The site on Citrobacter diguanylate cyclase YdeH poses a problem of matching mixed chemistry: a binder has to cover aromatic and aliphatic side chains on a helical surface while accommodating the polar and charged groups among them.

The target sequence is: MIKKTIEIDTILLDLNQSIDAHYQWLVKMFRCTVSGDVNQPDIFDINSHCLCQFSQWLNNHPVHEPEEKGFVIKIIIAHEHMHTRGRELLRAIAEKRSEDHHFDSFQEALLAFTSAVMDYKIYLLNIRSNMDILNRITRAQSP

The starting design, a 66-residue minibinder, is: MKKADLKLLKVMVSSYLKLNADNIKSPADLKRAFEEVLKEVREDFGEDITDDDIEEILEVFEDIIQ

Backbone model:
């Protein structure tokens, strides 16, 4: 019980740090829209979704439960899609093409990614909450 | 700041706040998060940020509280 609680807290800490890395990636992308810089591989490379810091979490994150695997797969898919739409938006901006369609597509992809990560985080938080309830019952029954 | 830039920033901030909703437990947490966002924006735009731009960013934070 206590070991599993520590493990979930470690997973949640790593996930929160990865969410911060993702936000810093978004800030970098935003700066590229302002500067016109098109030379950031973790944005503009075709495999950029493998180069960002969030992808390091995805590659190193152990998945022990089948239900957990389903959440992580959805994150992987949405993450690559978000990188693709973001790259397309930034290229349209840099090339001074119409960007309204590309913005809508990126916004949709970012929301799908956000939802996939939120769903996984809620799953983890529910496990953590259930552990707290069980720990309370166990302590009340123990000396 | 350009409307397109502000529109993108609002979407980015909204995503971040949703992902951190469980960690924003108090008005002080929300104020700190808002100040962090403003710090990032000022690094990119300096004094080009208007009071109206700041108000639009604040609206994103108010929507999260609902």
């Amino acid at each position: 019980m206590i070991k599993k609680t520590i493990e979930i807290d470690t997973i949640l800490l790593d996930l929160n740090q990865s969410i911060d890395a993702h936000y810093q990636w978004l800030v970098k992308m935003f700066r590229c829209t302002v500067s016109g810089d098109v030379n950031q591989p973790d944005i503009f490379d075709i495999n950029s979704h493998c180069l960002c810091q969030f992808s390091q979490w995805l590659n190193n994150h152990p998945v022990h439960e089948p239900e957990e695997k389903g959440f992580v797969i959805k994150i992987i898919i949405a993450h690559e899609h978000m990188h693709t739409r973001g790259r397309e938006l930034l290229r349209a901006i840099a090339e001074k093409r119409s960007e309204d369609h590309h913005f809508d597509s990126f916004q949709e992809a970012l929301l799908a990614f956000t939802s996939a990560v939120m769903d996984y985080k809620i799953y983890l938080l529910n496990i953590r909450s259930n552990m707290d309830i069980l720990n309370r019952i166990t302590r009340a029954q123990s000396p | 700041m350009k409307k397109a830039d502000l529109k993108l920033l609002k979407v980015m901030v909204s995503s971040y706040l949703k992902l951190n909703a469980d960690n924003i437990k108090s008005p002080a947490d929300l104020k700190r998060a808002f100040e962090e966002v403003l710090k990032e924006v000022r690094e990119d735009f300096g004094e080009d940020i208007t009071d109206d731009d700041i108000e639009e960013i604040l609206e994103v934070f108010e929507d999260i509280i609902q």

Every structure and outcome here is a prediction model's view of the interface, and none is a laboratory measurement.

At the start, the binder's first helix lays L8 and M12 near target F30, with S15 and L19 further along by target T114. Its second helix adds D44 and F45, against target R31 and F30 respectively. Edits always refer to the binder, and each variant is built on the current lead, which changes only when a variant beats it.

Honestly, the L9F and S15H double mutant looks like a large step backward in predicted binding. In the current lead, L9 rests on target F30 and S15 hydrogen-bonds to target T114. The variant has no reliable placement, so crowding by the larger rings is only a guess, and neither edit can be singled out.

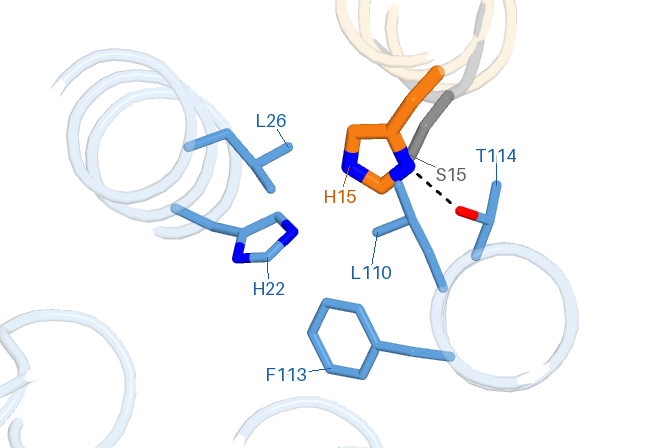
S15H beside target H22, L110 and T114, with the old side chain gray, the new one orange and target residues blue. The close-ups each come from a single predicted structure, whose polar contacts are dashed; the text goes by what most predictions agree on, which may be fewer bonds.

With L58E, the predicted affinity stays about where it was. This third-helix position makes no lasting contact with the target as either leucine or glutamate, which probably explains the indifference.

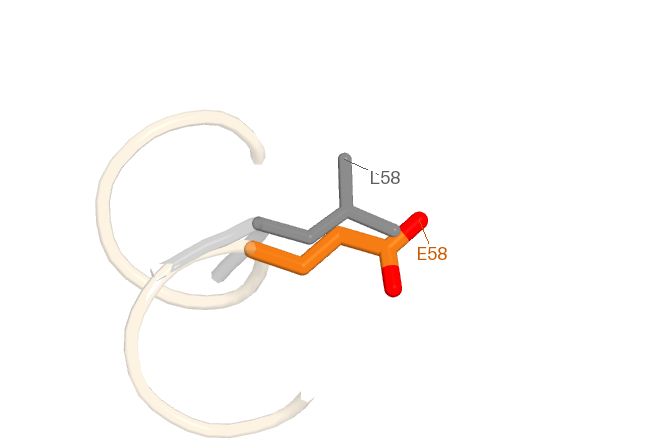
L58E, with no target residue near enough to draw.

What the K7L and K18Y variant does to modelled binding is reduce it sharply. Binder K7 normally lies against target F103, and K18 against target T114 and M118. Both edits trade a flexible, charged side chain for a more hydrophobic one, but without a trustworthy complex the cause stays open.

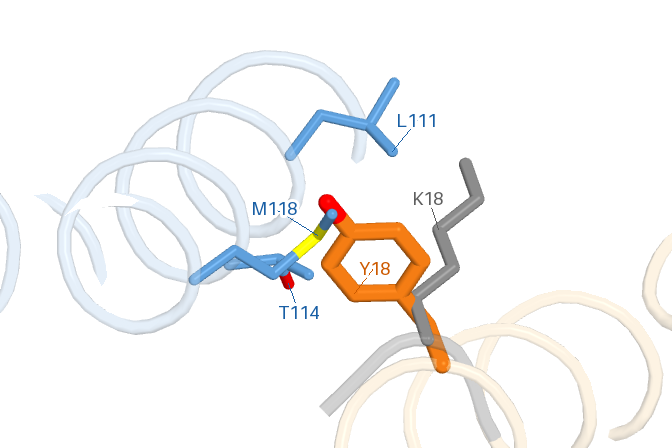
K18Y, laid onto the earlier design's pose, near target L111, T114 and M118.

The calculations indicate that L8V strongly disfavors complex formation. Binder L8 sits among target M29, F30, F103 and F106, and with valine the binder no longer docks convincingly. Valine is shorter and branches next to the backbone, so it probably cannot fill this hydrophobic pocket.

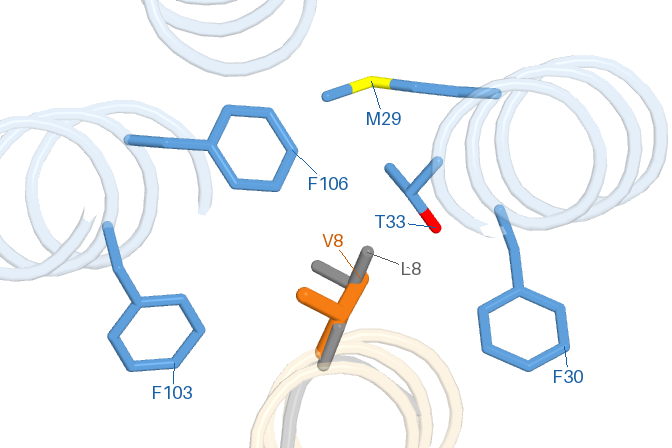
L8V among target M29, F30, F103 and F106.

The combination A4I, D5Y, M12I and S15D is predicted to be unfavorable for binding. Binder I4 gains target I93, E99 and F103, Y5 extends to target T33 and V34, and D15 adds a hydrogen bond to target H22. Meanwhile I12 gives up target V27, and binder L8, K18 and D22 all lose some packing. New local contacts may come at the expense of the fit along the helix.

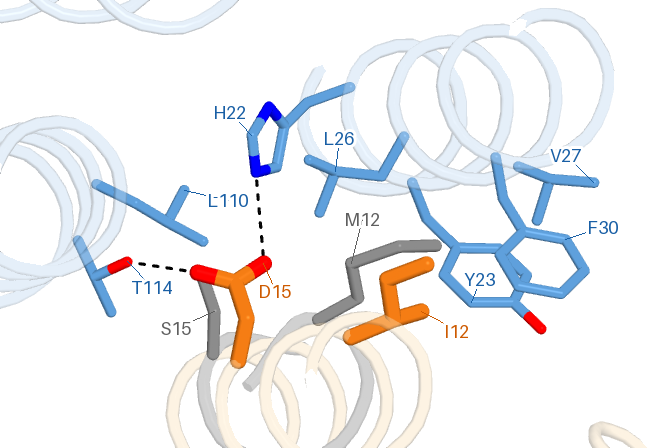
S15D and M12I with target H22, L26, V27, F30 and T114.

The E47L variant looks, in the model, like a better binder than the current lead. The glutamate, in a binder loop, has no consistent partner, whereas leucine settles onto target F30 and V34. Covering that hydrophobic surface is the likely benefit, and binder F45 also shifts from target V34 to V27. E47L is carried forward.

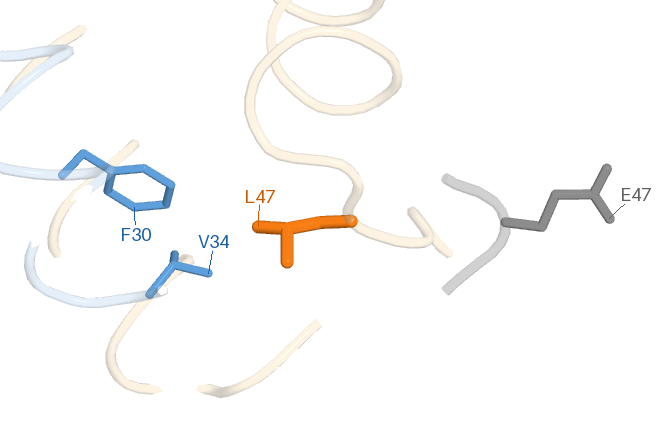
E47L by target F30 and V34, with the old binder laid onto the new pose.

The D22F mutant looks like a step backward for computed binding. Phenylalanine keeps contact with target L125 and adds I122, but sacrifices the aspartate's salt bridge to target K121. The charge pair appears to be worth more than the extra packing.

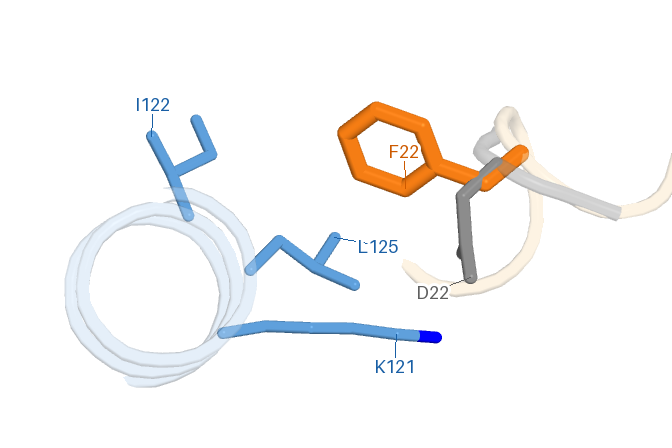
D22F with target K121, I122 and L125.

With K3R, D5E, V11L and D44E, the expected affinity rises. The longer E5 reaches target V34 as well as F30, and L11 exchanges target F103 and L110 for F106 while keeping Q107. Binder R3 has no regular partner, and E44 preserves the salt bridge to target R31. Binder S15 also gains a hydrogen bond to target H22. The credit cannot be divided here, and all four edits enter the current lead.

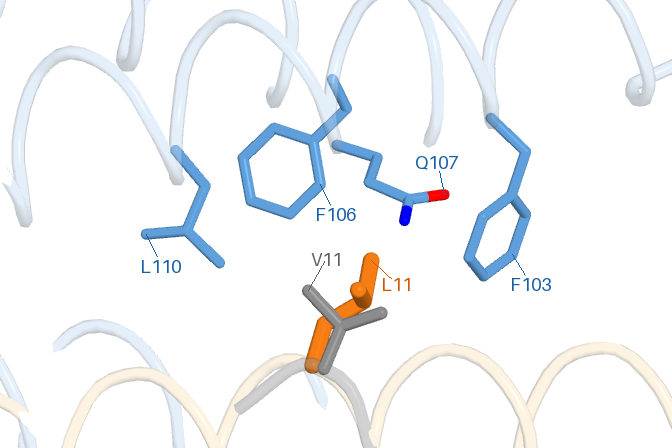
V11L among target F103, F106, Q107 and L110.

What the reversion E44D does to predicted binding is essentially nothing. The shorter acid loses the salt bridge to target R31, while binder F45 regains target V27. That bridge seems dispensable, and the preceding gain probably comes from the other edits. The current lead keeps E44.

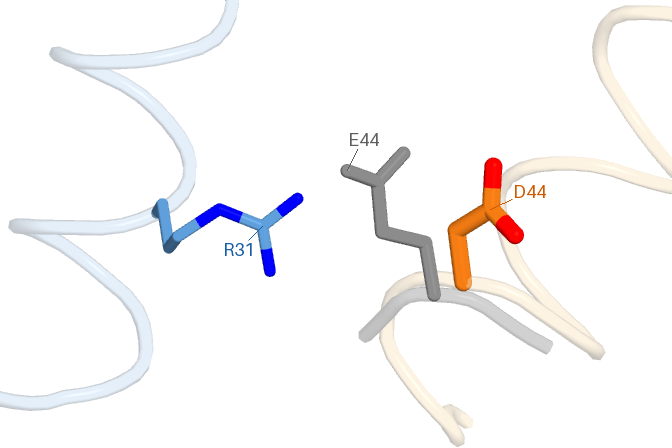
E44D beside target R31.

By calculation, M1Q, E5T, K7L and L47M together strongly disfavor the complex. Binder position 1 leaves target F30 and only grazes E99, both T5 and M47 lose target V34, and L7 stays on target F103. Binder S15 also loses its bond to target H22. Poorer coverage around target F30 and V34 is a plausible cause, although binder V41 and F45 partly fill in.

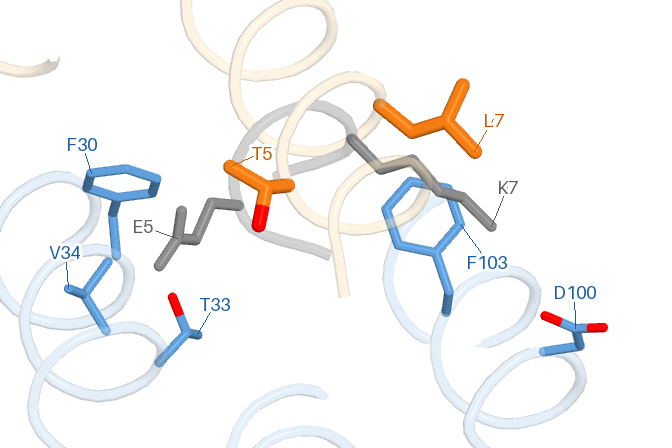
E5T and K7L with target F30, V34, D100 and F103.

The set L11H, Y16I, K18V and N20F is highly unfavorable for modelled binding. In the current lead, L11 meets target F106 and Q107, Y16 meets target Y23, K18 meets target T114 and M118, and N20 only brushes the surface. Much of the first helix's packing is altered at once, and the variant's placement is too uncertain to show which change matters.

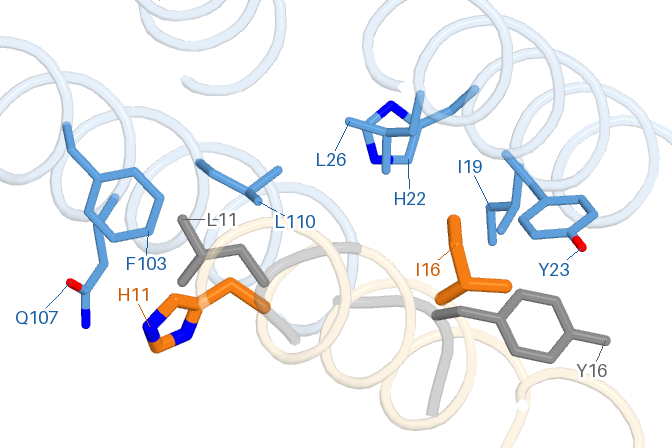
L11H and Y16I with target Y23, F103, Q107 and L110.

The M12I and N23K variant is predicted to be a better binder than the current lead. Isoleucine keeps target L26 and F30 and trades V27 for Y23, perhaps offering a more rigid fit than methionine. Binder K23 approaches the like charge of target K121, which the asparagine scarcely reaches, and that hardly explains a gain. Both edits are kept, with neither tested alone.

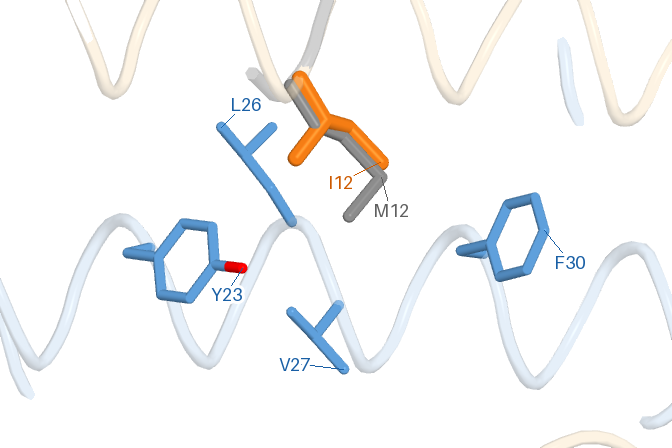
M12I among target Y23, L26, V27 and F30.

Honestly, K7R looks like a wash in the prediction. Arginine reproduces what lysine does in the current lead, pairing with target D100 and leaning on F103. Either long, positive side chain seems to serve, and lysine stays.

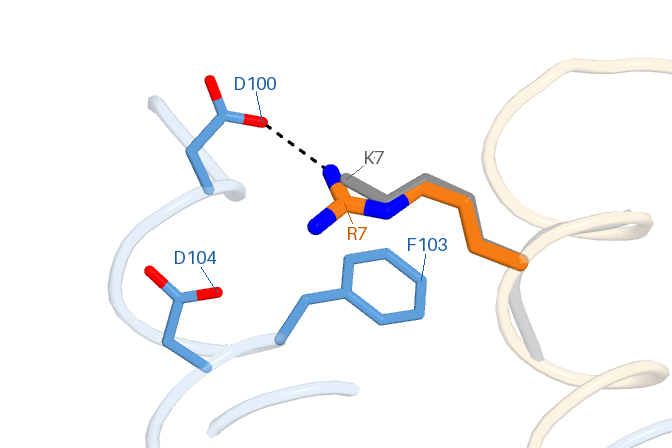
K7R with target D100, F103 and D104.

With A4L, L8M, L9E and L19E, computed affinity falls steeply. No dependable complex emerges, but the old contacts suggest why: binder L9 covers target F30, and L19 nestles among target I19, T114, V117 and M118. Burying carboxylates there should be costly. The edits at binder A4 and L8, beside target F103 and F106 respectively, may also contribute.

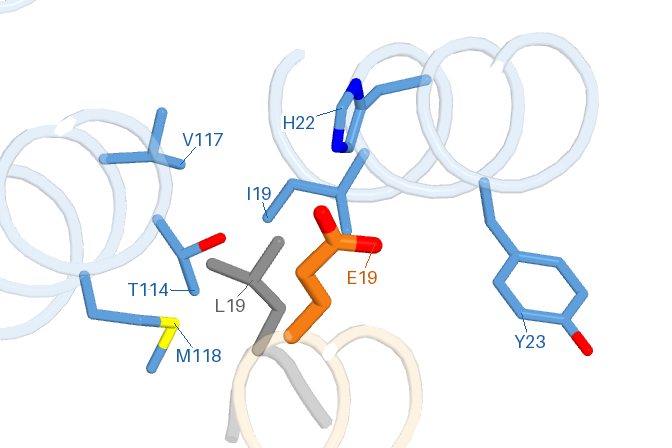
L19E among target I19, T114, V117 and M118.

L11V, S15D, A28E and I49V together do essentially nothing to expected binding. Binder V11 retains target F106 and Q107, and D15 retains the hydrogen bonds to target H22 and T114. Binder positions 28 and 49 stay out of regular contact. The main interactions survive, which fits the outcome, and the current lead stands.

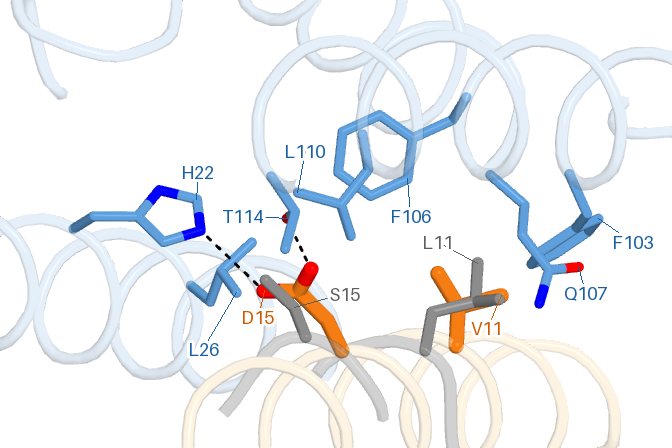
S15D and L11V with target H22, F106, Q107 and T114.

The calculations indicate that A4K, E5D, K7M and F45L jointly disfavor binding. Binder K4 loses alanine's snug contact with target I93 and F103, D5 falls short of target V34, M7 cannot pair with target D100, and L45 lets go of target V27. Several modest losses may be adding up.

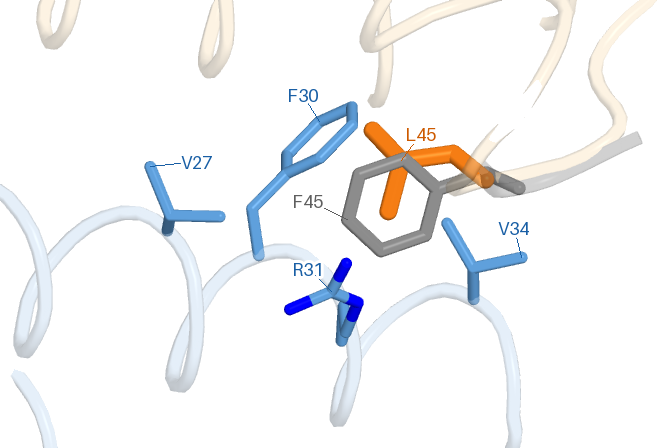
F45L beside target V27, F30, R31 and V34.

S15D alone is predicted to be neutral for binding. Like serine, aspartate hydrogen-bonds to target H22 and T114 and touches L110. It adds target L26, while binder L8 loses target F106. A compact polar residue of either kind seems acceptable, and serine remains.

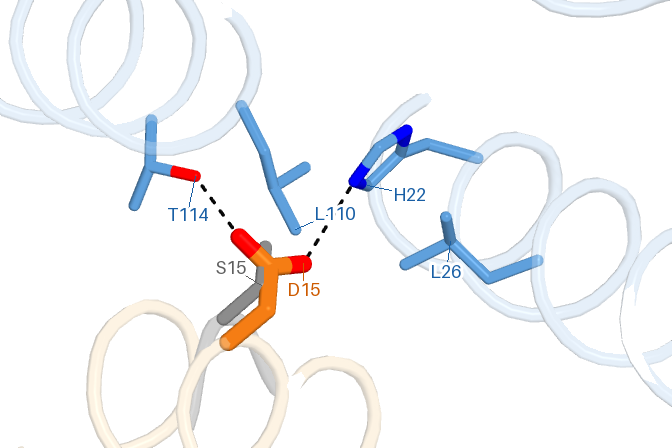
S15D with target H22, L26, L110 and T114.

The A4I, E5Y, L11V and S15D variant looks, as modelled, like a worse binder than the current lead. Binder I4 moves from target F103 toward E99, Y5 leaves target F30 for T33, and V11 swaps target F106 for F103, while D15 keeps the hydrogen bonds. Since L11V and S15D are tolerated together in an earlier variant, suspicion falls on the added bulk at positions 4 and 5.

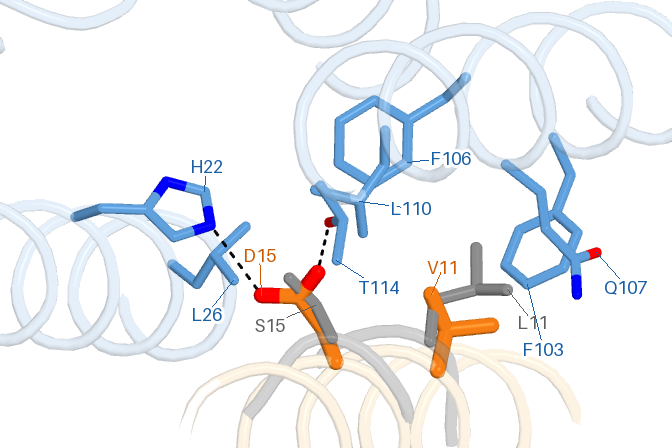
S15D and L11V near target H22, F103, F106 and T114.

The A4V, L19Y, F45Y and L47I mutant looks like a step backward in predicted affinity. Binder Y19 hydrogen-bonds to target H22 and T114 but abandons V117, M118 and the backbone bond to K121, and binder S15 loses target H22. Binder V4, Y45 and I47 lose target F103, V27 and V34 respectively. The new polar contacts apparently fail to repay the lost packing.

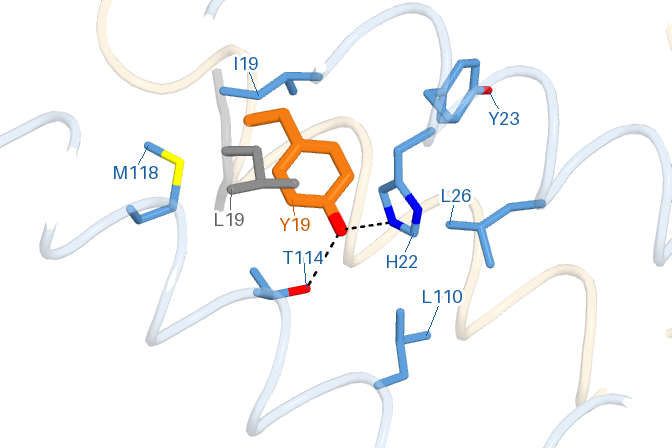
L19Y among target I19, H22, T114 and M118.

The best design overall is the M12I and N23K variant, which also carries K3R, D5E, V11L, D44E and E47L. It is predicted to bind far better than the start, with a confidently modelled interface.

Its sequence is: MKRAELKLLKLIVSSYLKLNADKIKSPADLKRAFEEVLKEVREEFGLDITDDDIEEILEVFEDIIQ

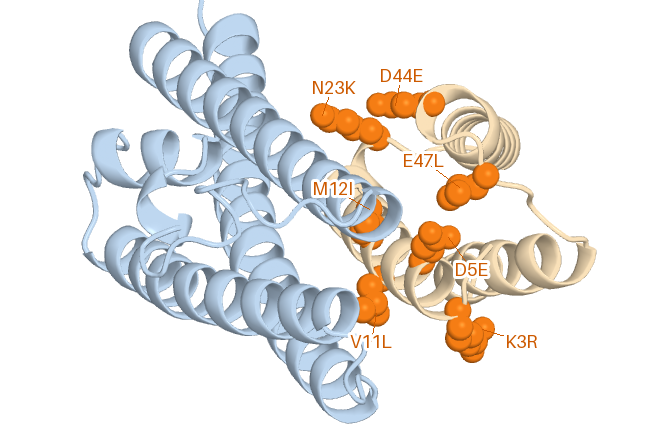
The final complex, with the target pale blue, the binder pale orange and side chains that differ from the start as orange spheres.

What the predictions favor against this target is a helix with a well-fitted aliphatic face. The clearest case is leucine at binder position 8, against target M29, F30 and F106, where even valine is very costly. Binder L9, L11, I12 and L19 continue that face, though the evidence for them comes from combined edits. Beside it, a leucine at loop position 47 helps on its own, joining binder F45 around target F30 and also covering V34.

The favored polar residues are serine or aspartate at binder position 15, facing target H22 and T114, lysine or arginine at 7 near target D100, and aspartate at 22 opposite target K121. The salt bridge from binder position 44 appears optional. The predictions argue against shortening binder L8 or exchanging D22 for phenylalanine. More tentatively, they also argue against acids at positions 9 and 19, bulky residues at 4 and 5, and hydrophobic replacements for the lysines at 7 and 18.